Design review of a minibinder against a bacterial Knr4/Smi1-like domain-containing protein

Target sequence: MDLRDVEMSLGIQFPELFHAINNSGMMDHLSHSREWVEDKIANDMNYVWLGDFFGEWMGDCCLFAFENLPSACDELYECLRFDLKIYPERQSINSLYRLIPFAHKISGDKYCFLYEDGEKEPKIVVYGHDTGDVDLWANSFEEFLYFQIVEEVADENREIHSDYIMAHIQWLNDAHKRLLTEMPIKDIWEQLPEPQEFNIWSC

Starting binder sequence: RMPKEERHAFERLQRKLYRILVVLRDDPGGSDLAERFLERIARARSVEALLDLAEEFREEVGDDEVAAEVEELIEEHRREYRELQ

This is the structural model for those sequences.
């Protein structure tokens, strides 16, 4: 099942950037075994794959294989419906929003595209498995990737011009590329927003 | 909800501990120990919880090189976490 088959099954369109990264081969690990990826790494020192950047093997941001996205969505909505029973102020899931999980933490938290009626680009929210919280992490997948890059470079104190980091910077828009060129990384990182509660409920 | 700096420290520590445990899980002598700690690391929700788990793991692991690696990780992150306070 490829990504376009999932779009037809779910009745949504993934961001163009998500498709572009998939078409580049940087998500090919999702359709292959761990052994295939290990062989790829062993034979190509310059191999770059999105799962490594997301810390997938460490349980940080584990992309779902595309064939599993419909069932992941069903599981998420089972959790959301259960939350209605726990939180009496939550009367229903607001029909203006649709959440499509695209990755998870090993903890069970879900990274989701949040589709809003009338909006072209989905936001990125995280559903907290233990809390039922939904937090806004980014206003687009491109912004989510930008934040991940900034955190990686700031935390590691790594050279932003390394081939590995540059392979991910290629996906950013011109404004974000310009910021990375013109501002010290630590200043950018300090100005990144805190995640904010996003209210998906009708009360 | 954690402040951004604390969340970043949490995720970095969790990631490094997970990496150590996965390597040990694949090693014939360490898989039972690693399996016990992997779920506990995944369920942790604070830097303090991760540091406590790392200390407990360090005390139980029999491999001196792994124990030293974990001890260095603990020291690094305790110093960083104190600076966030």

All structures and outcomes here are computed predictions, and none has been tested by experiment.

Round 1 makes Lys4→Arg + Ala42→Phe, in the binder's first and second helices. The starting design, which serves as the reference, has no reliably modelled position on the target, so neither old residue has a known partner. In this variant, the predicted interaction with the target is about the same. Its placement stays uncertain, and the reference is unchanged.

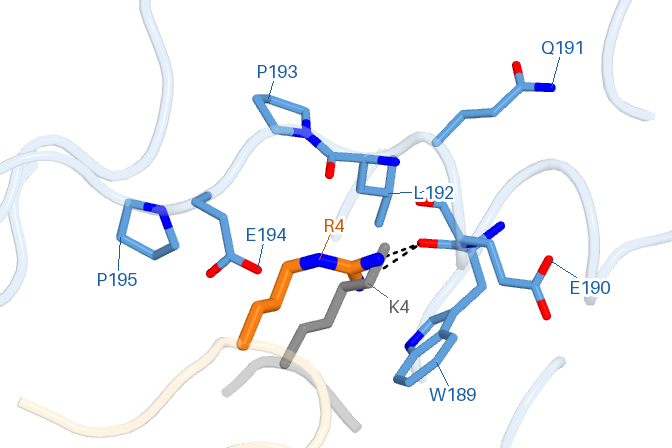
Lys4→Arg near target Trp189, Glu190 and Glu194, with the old side chain gray, the new one orange and the target's residues blue. Here and below, any dashes link polar atoms that lie close in one sampled model; the discussion ignores those that don't recur across predictions.

Round 2 tries Arg1→Asn + Met2→Ile + Glu5→Arg, in the binder's opening loop and the start of helix 1, again with no established contacts. If these substitutions go ahead, the reference is expected to be the better binder. The variant has no dependable pose either, so contacts cannot explain the decline, and it is dropped.

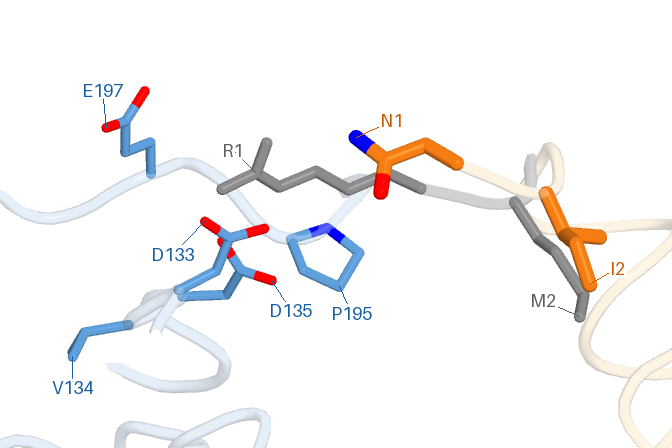
Arg1→Asn + Met2→Ile near target Asp133, Asp135 and Glu197.

Round 3 combines Pro3→Lys in the opening loop with Lys4→Tyr + Arg19→Ser in helix 1. None has a partner that can be assigned. With these substitutions, the binder is predicted to grip the target worse. Its position remains unresolved, leaving the cause open, and the starting design stays.

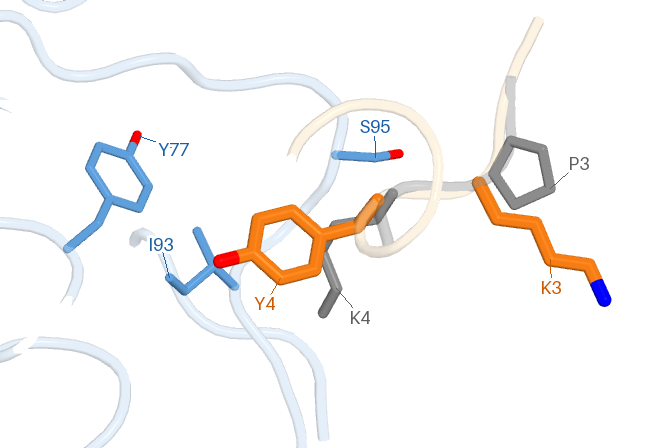
Pro3→Lys + Lys4→Tyr near target Tyr77, Ile93 and Ser95, with the old binder laid onto the new pose.

Round 4 changes helix 1 with Lys4→Asn + His8→Glu + Glu11→Trp, still without known contacts. The predicted binding outlook is negative. No trustworthy pose emerges. The binder becomes more negatively charged, which may suit this acidic target poorly, and the substitutions are discarded.

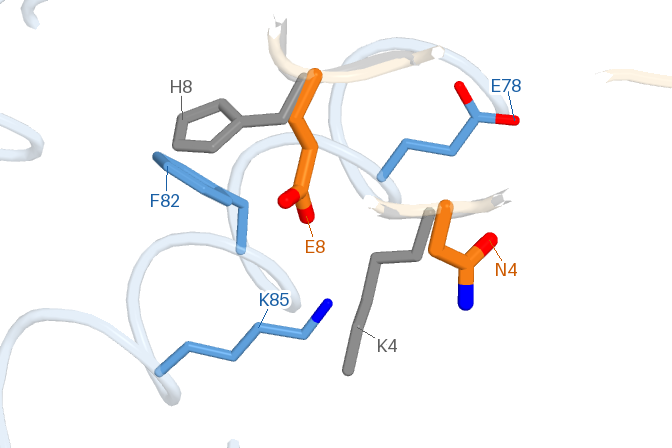
Lys4→Asn + His8→Glu near target Glu78, Phe82 and Lys85, with the old binder laid onto the new pose.

Round 5 makes Arg12→Lys + Leu13→Lys in helix 1, together with Leu33→Phe in helix 2. The old residues have no defined partners. With these installed, the design is predicted to be a far superior binder. It now takes a definite pose, with helix 1 along the target and binder Lys12 forming a salt bridge to target Asp155. Lys13 and Phe33 make no lasting target contact, so any effect they have is probably indirect, perhaps on how the helices pack. Credit cannot be divided among the substitutions, and all three carry forward in the new reference.

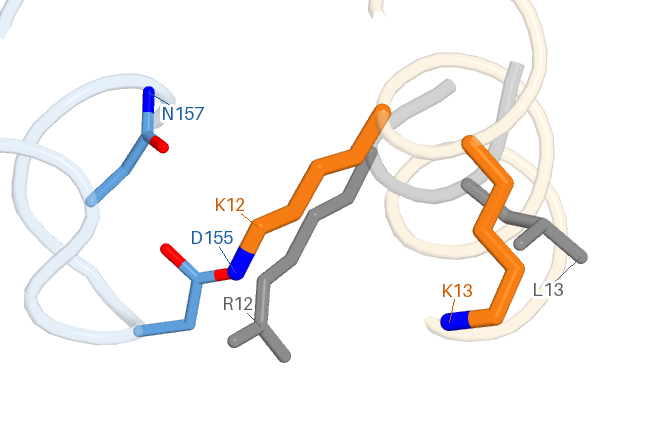
Arg12→Lys + Leu13→Lys near target Asp155 and Asn157.

Round 6 tests Lys4→Glu + Arg19→Gln in helix 1. In the reference, Lys4 hydrogen-bonds to the backbone of target Trp189, Glu190 and Leu192 and rests against Trp189 and Glu194. Binder Arg19 pairs with target Asp52, though it also lies near the like charge of target Arg158. In this variant, the modelled interaction is greatly weakened. The binder no longer settles into a pose. A lysine amine can donate hydrogen bonds to backbone carbonyls and a glutamate cannot, which is a plausible cause, although the Asp52 salt bridge is also given up. The reference stands.

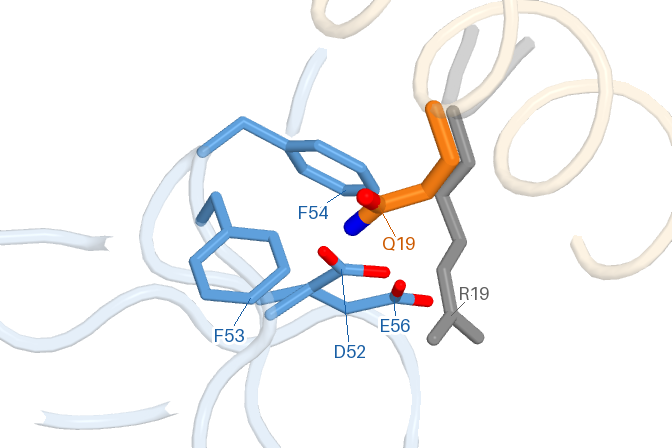
Arg19→Gln near target Asp52, Phe53, Phe54 and Glu56, with the variant laid onto the earlier design's pose.

Round 7 brings Arg7→Lys + Ala42→Lys + Arg45→His. Arg7, in helix 1, lies on target Trp137 and forms a salt bridge with Glu151, close to the positive Lys105. Ala42, in helix 2, touches target Ile106, and Arg45, in the following loop, pairs with target Asp130. If these substitutions go ahead, the reference is predicted to bind far better than the variant. The pose shifts. Lys7 pairs with target Asp109 instead, Lys42 only grazes Ile106 and Ser107, and His45 meets Asp130 through a hydrogen bond and packing. Binder Arg15 gains salt bridges to target Asp155 and Glu156, but binder Lys4 loses its hold on Trp189 and Glu190. New charge pairs apparently do not make up for the original seating, and the variant is set aside.

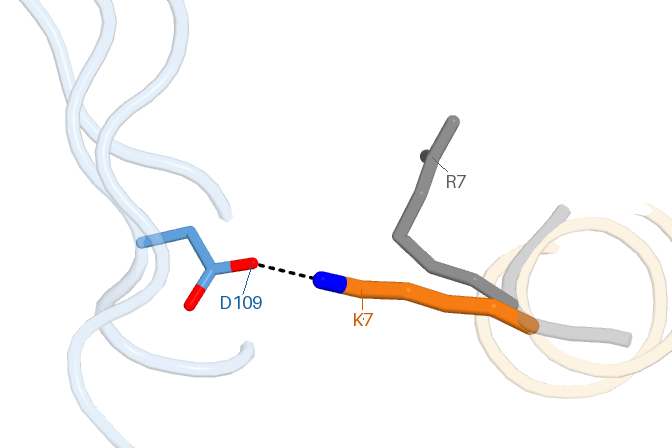
Arg7→Lys near target Asp109, with the old binder laid onto the new pose.

Round 8 makes Arg7→Tyr + His8→Lys in helix 1. Arg7 spans target Trp137 and Glu151, while His8 hydrogen-bonds to target Glu151 and Asp155 and packs against Glu151 and Trp189. With this pair, the binder is expected to grip the target much worse. Tyr7 merely brushes Trp137 and Pro195. Lys8 keeps the packing and forms a salt bridge with Glu151, but lacks the link to Asp155. Arginine likely suits position 7 by offering both a flat face for the tryptophan and a charge for the glutamate, while histidine may be better shaped than lysine to link the two acids. Neither substitution is kept.

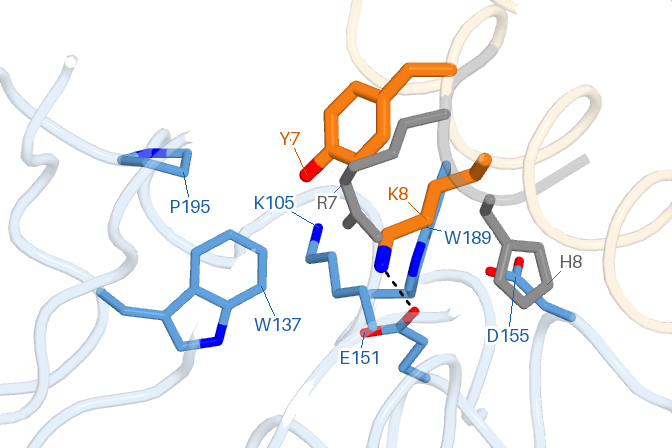
Arg7→Tyr + His8→Lys among target Lys105, Trp137, Glu151, Asp155, Trp189 and Pro195.

Round 9 pairs Lys4→Tyr with Arg45→Asn. Lys4 binds the target backbone around Trp189, and Arg45 makes the salt bridge to target Asp130. The computed binding outlook is strongly negative. No reliable pose survives. Tyrosine probably cannot reproduce the amine's hydrogen bonding, and asparagine has no charge to offer Asp130, so either could be responsible. The reference is retained.

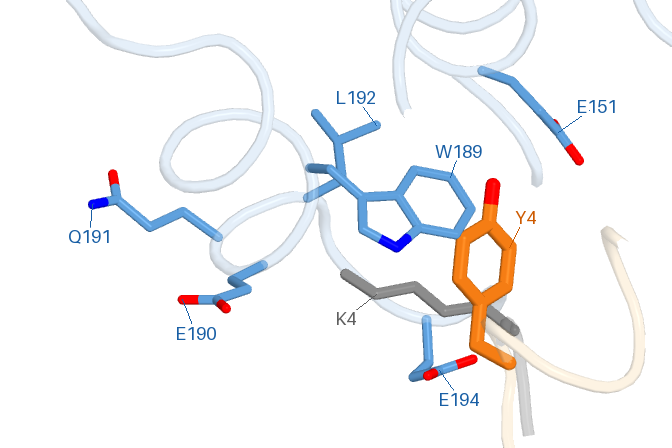
Lys4→Tyr near target Trp189, Glu190, Leu192 and Glu194, with the variant laid onto the earlier design's pose.

Round 10 tries His8→Phe + Lys12→Gln + Leu53→Val. His8 hydrogen-bonds to target Glu151 and Asp155, Lys12 pairs with the same Asp155, and Leu53, in helix 3, has no regular target contact. With these installed, the design is predicted to be a far inferior binder. Phe8 packs against target Ala154, Asp155 and Trp189 but cannot hydrogen-bond, and Gln12 reaches Asp155 with only a neutral hydrogen bond and packing. Binder Arg15 also trades target Glu152 for Asp155. Packing seems a poor replacement for polar partners at this acidic patch, though the smaller Val53 could also disturb the fold. The variant is dropped.

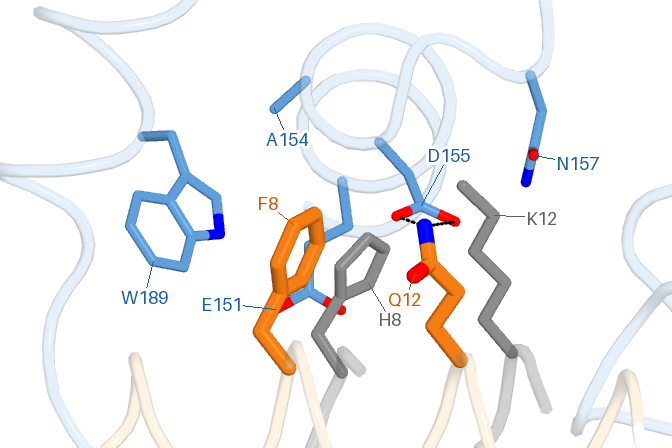
His8→Phe + Lys12→Gln near target Glu151, Ala154, Asp155, Asn157 and Trp189.

Round 11 makes Lys12→Leu + Val23→Ala in helix 1. Lys12 holds the salt bridge to target Asp155, and Val23 has no persistent target contact. In this variant, the predicted interaction is greatly weakened. The binder's placement becomes uncertain. Leucine offers the aspartate neither charge nor a hydrogen bond, a likely cost, although Ala23 may contribute. Charge alone cannot be the whole explanation, since the starting design has arginine at position 12 and also lacks a pose. The reference holds.

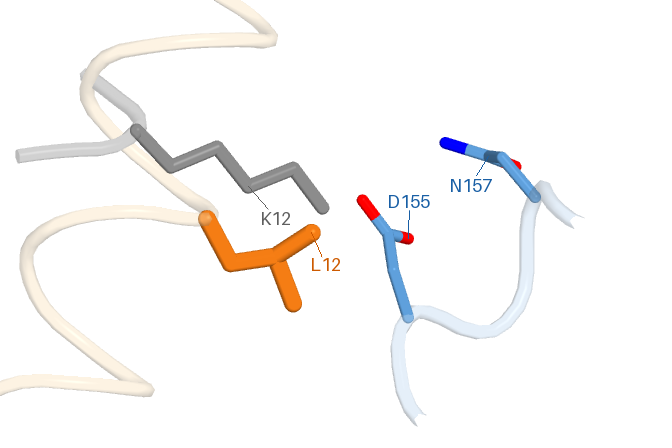
Lys12→Leu near target Asp155 and Asn157.

Round 12 combines His8→Ser + Ala42→Phe. His8 sits among target Glu151, Asp155 and Trp189, and Ala42 lies against target Ile106. If these substitutions go ahead, the reference is expected to remain by far the better binder. The variant finds no convincing pose. Serine is probably too short to cover histidine's contacts, and phenylalanine may crowd Ile106. Phe42 came with no decline in round 1, but that design had no settled interface to disturb. Neither substitution carries forward.

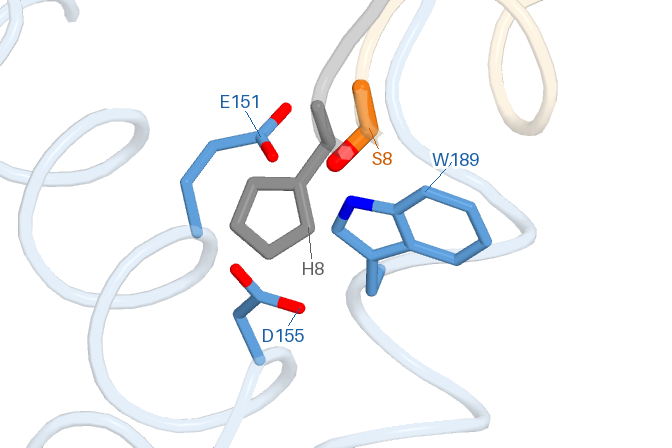
His8→Ser near target Glu151, Asp155 and Trp189.

Round 13 tests Glu5→Ser + Glu11→Leu in helix 1. Glu5 lies near the like charge of target Glu194. Glu11 is similarly close to target Asp60 and Glu151, but packs on Asp60 and forms a salt bridge with Lys105. With these substitutions, the binder is predicted to grip the target much worse. The pose is no longer well defined. The Lys105 pairing may be worth more than the relief of repulsion, and leucine may sit poorly among so many charges. Serine could also loosen the helix. The reference is unchanged.

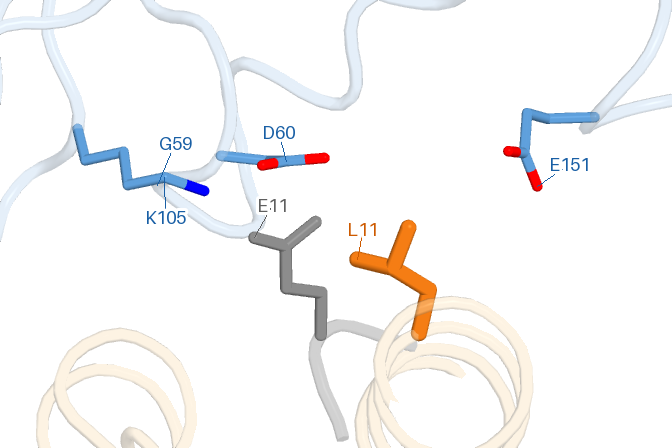
Glu11→Leu near target Gly59, Asp60, Lys105 and Glu151.

Round 14 makes Arg7→Phe + Arg19→Lys in helix 1. Arg7 contacts target Trp137 and Glu151, and Arg19 pairs with target Asp52. The predicted binding outlook is strongly negative. The variant cannot be placed with confidence. Lys19 preserves its charge, so suspicion falls more on Phe7, which like tyrosine supplies a ring but no charge for Glu151. The two effects are not separated, and both substitutions are discarded.

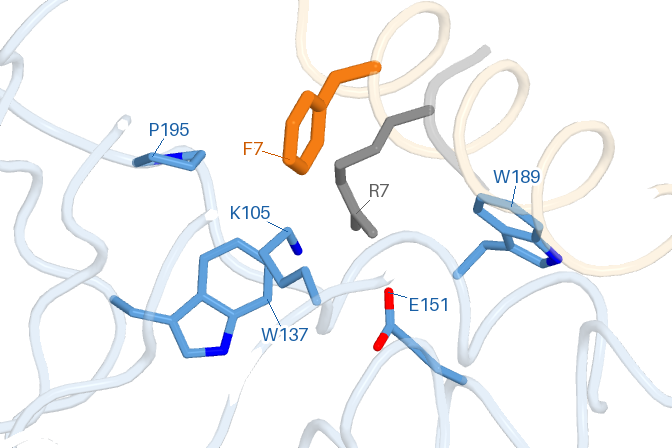
Arg7→Phe near target Lys105, Trp137, Glu151, Trp189 and Pro195.

Round 15 tries Arg15→Lys + Tyr18→His in helix 1. Arg15 packs on target Asp60 and Ile106 and pairs with Glu152, while Tyr18 rests on Ile106. With these installed, the design is predicted to be a superior binder. Lys15 keeps the Glu152 salt bridge and the Ile106 contact, swaps packing on Asp60 for Trp57, and hydrogen-bonds to the backbone of target Gly59. His18 touches both Trp57 and Ile106. The smaller side chains may let the helix fit more closely against this loop, though neither is tested alone. Both are carried forward.

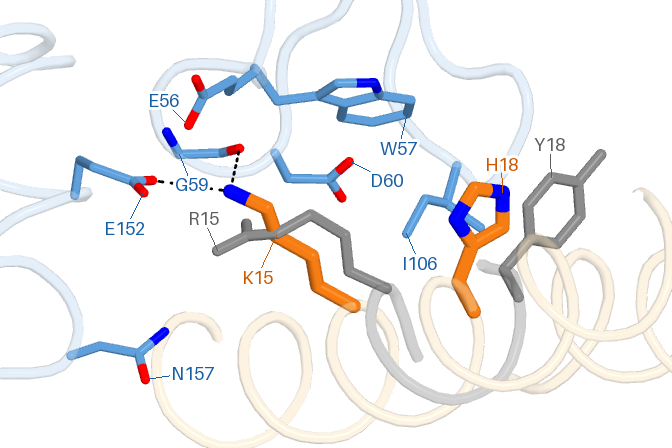
Arg15→Lys + Tyr18→His near target Trp57, Gly59, Asp60, Ile106 and Glu152.

The round 15 design is the best overall, with a confidently modelled interface and far better predicted binding than the start. It carries Arg12→Lys + Leu13→Lys + Arg15→Lys + Tyr18→His + Leu33→Phe.

Final binder sequence: RMPKEERHAFEKKQKKLHRILVVLRDDPGGSDFAERFLERIARARSVEALLDLAEEFREEVGDDEVAAEVEELIEEHRREYRELQ

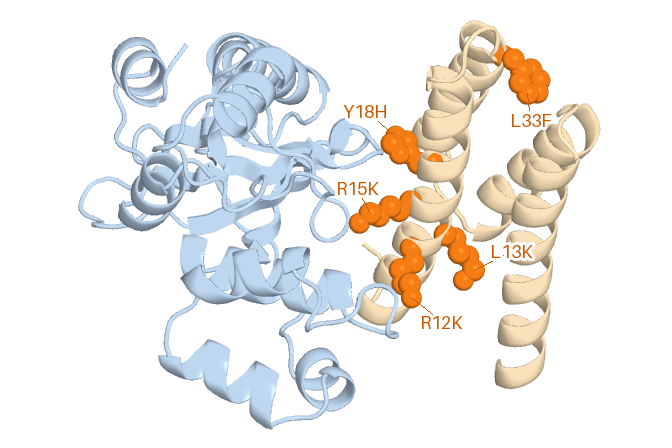
The whole final complex, with the target pale blue, the binder pale orange and the side chains that differ from the start as orange spheres.

The predictions favor a binder that lays a largely basic helix along this acidic surface. Helix 1 carries the interface, with lysine at position 4 for the target backbone at Trp189, Glu190 and Leu192, arginine at 7 for Trp137 and Glu151, histidine at 8 for Glu151, Asp155 and Trp189, and lysine at 12 for Asp155. Glutamate at 11 answers target Lys105, and lysine at 15 with histidine at 18 covers Trp57 and Ile106, the lysine also reaching Gly59 and Glu152. At the edges, binder Arg1 pairs with target Asp133 and Asp135, Gln14 and the small Ala42 touch Ile106, and Arg45 pairs with Asp130.

The predictions disfavor replacing the charged and hydrogen-bonding residues at 4, 7, 8, 11 and 12 with hydrophobic or aromatic ones, putting an acid at 4, or adding bulk at 42 once the binder is seated. Keeping the charge is no guarantee, as the variant containing Lys7 suggests. Because every round changes several residues together, these preferences are inferred from combinations.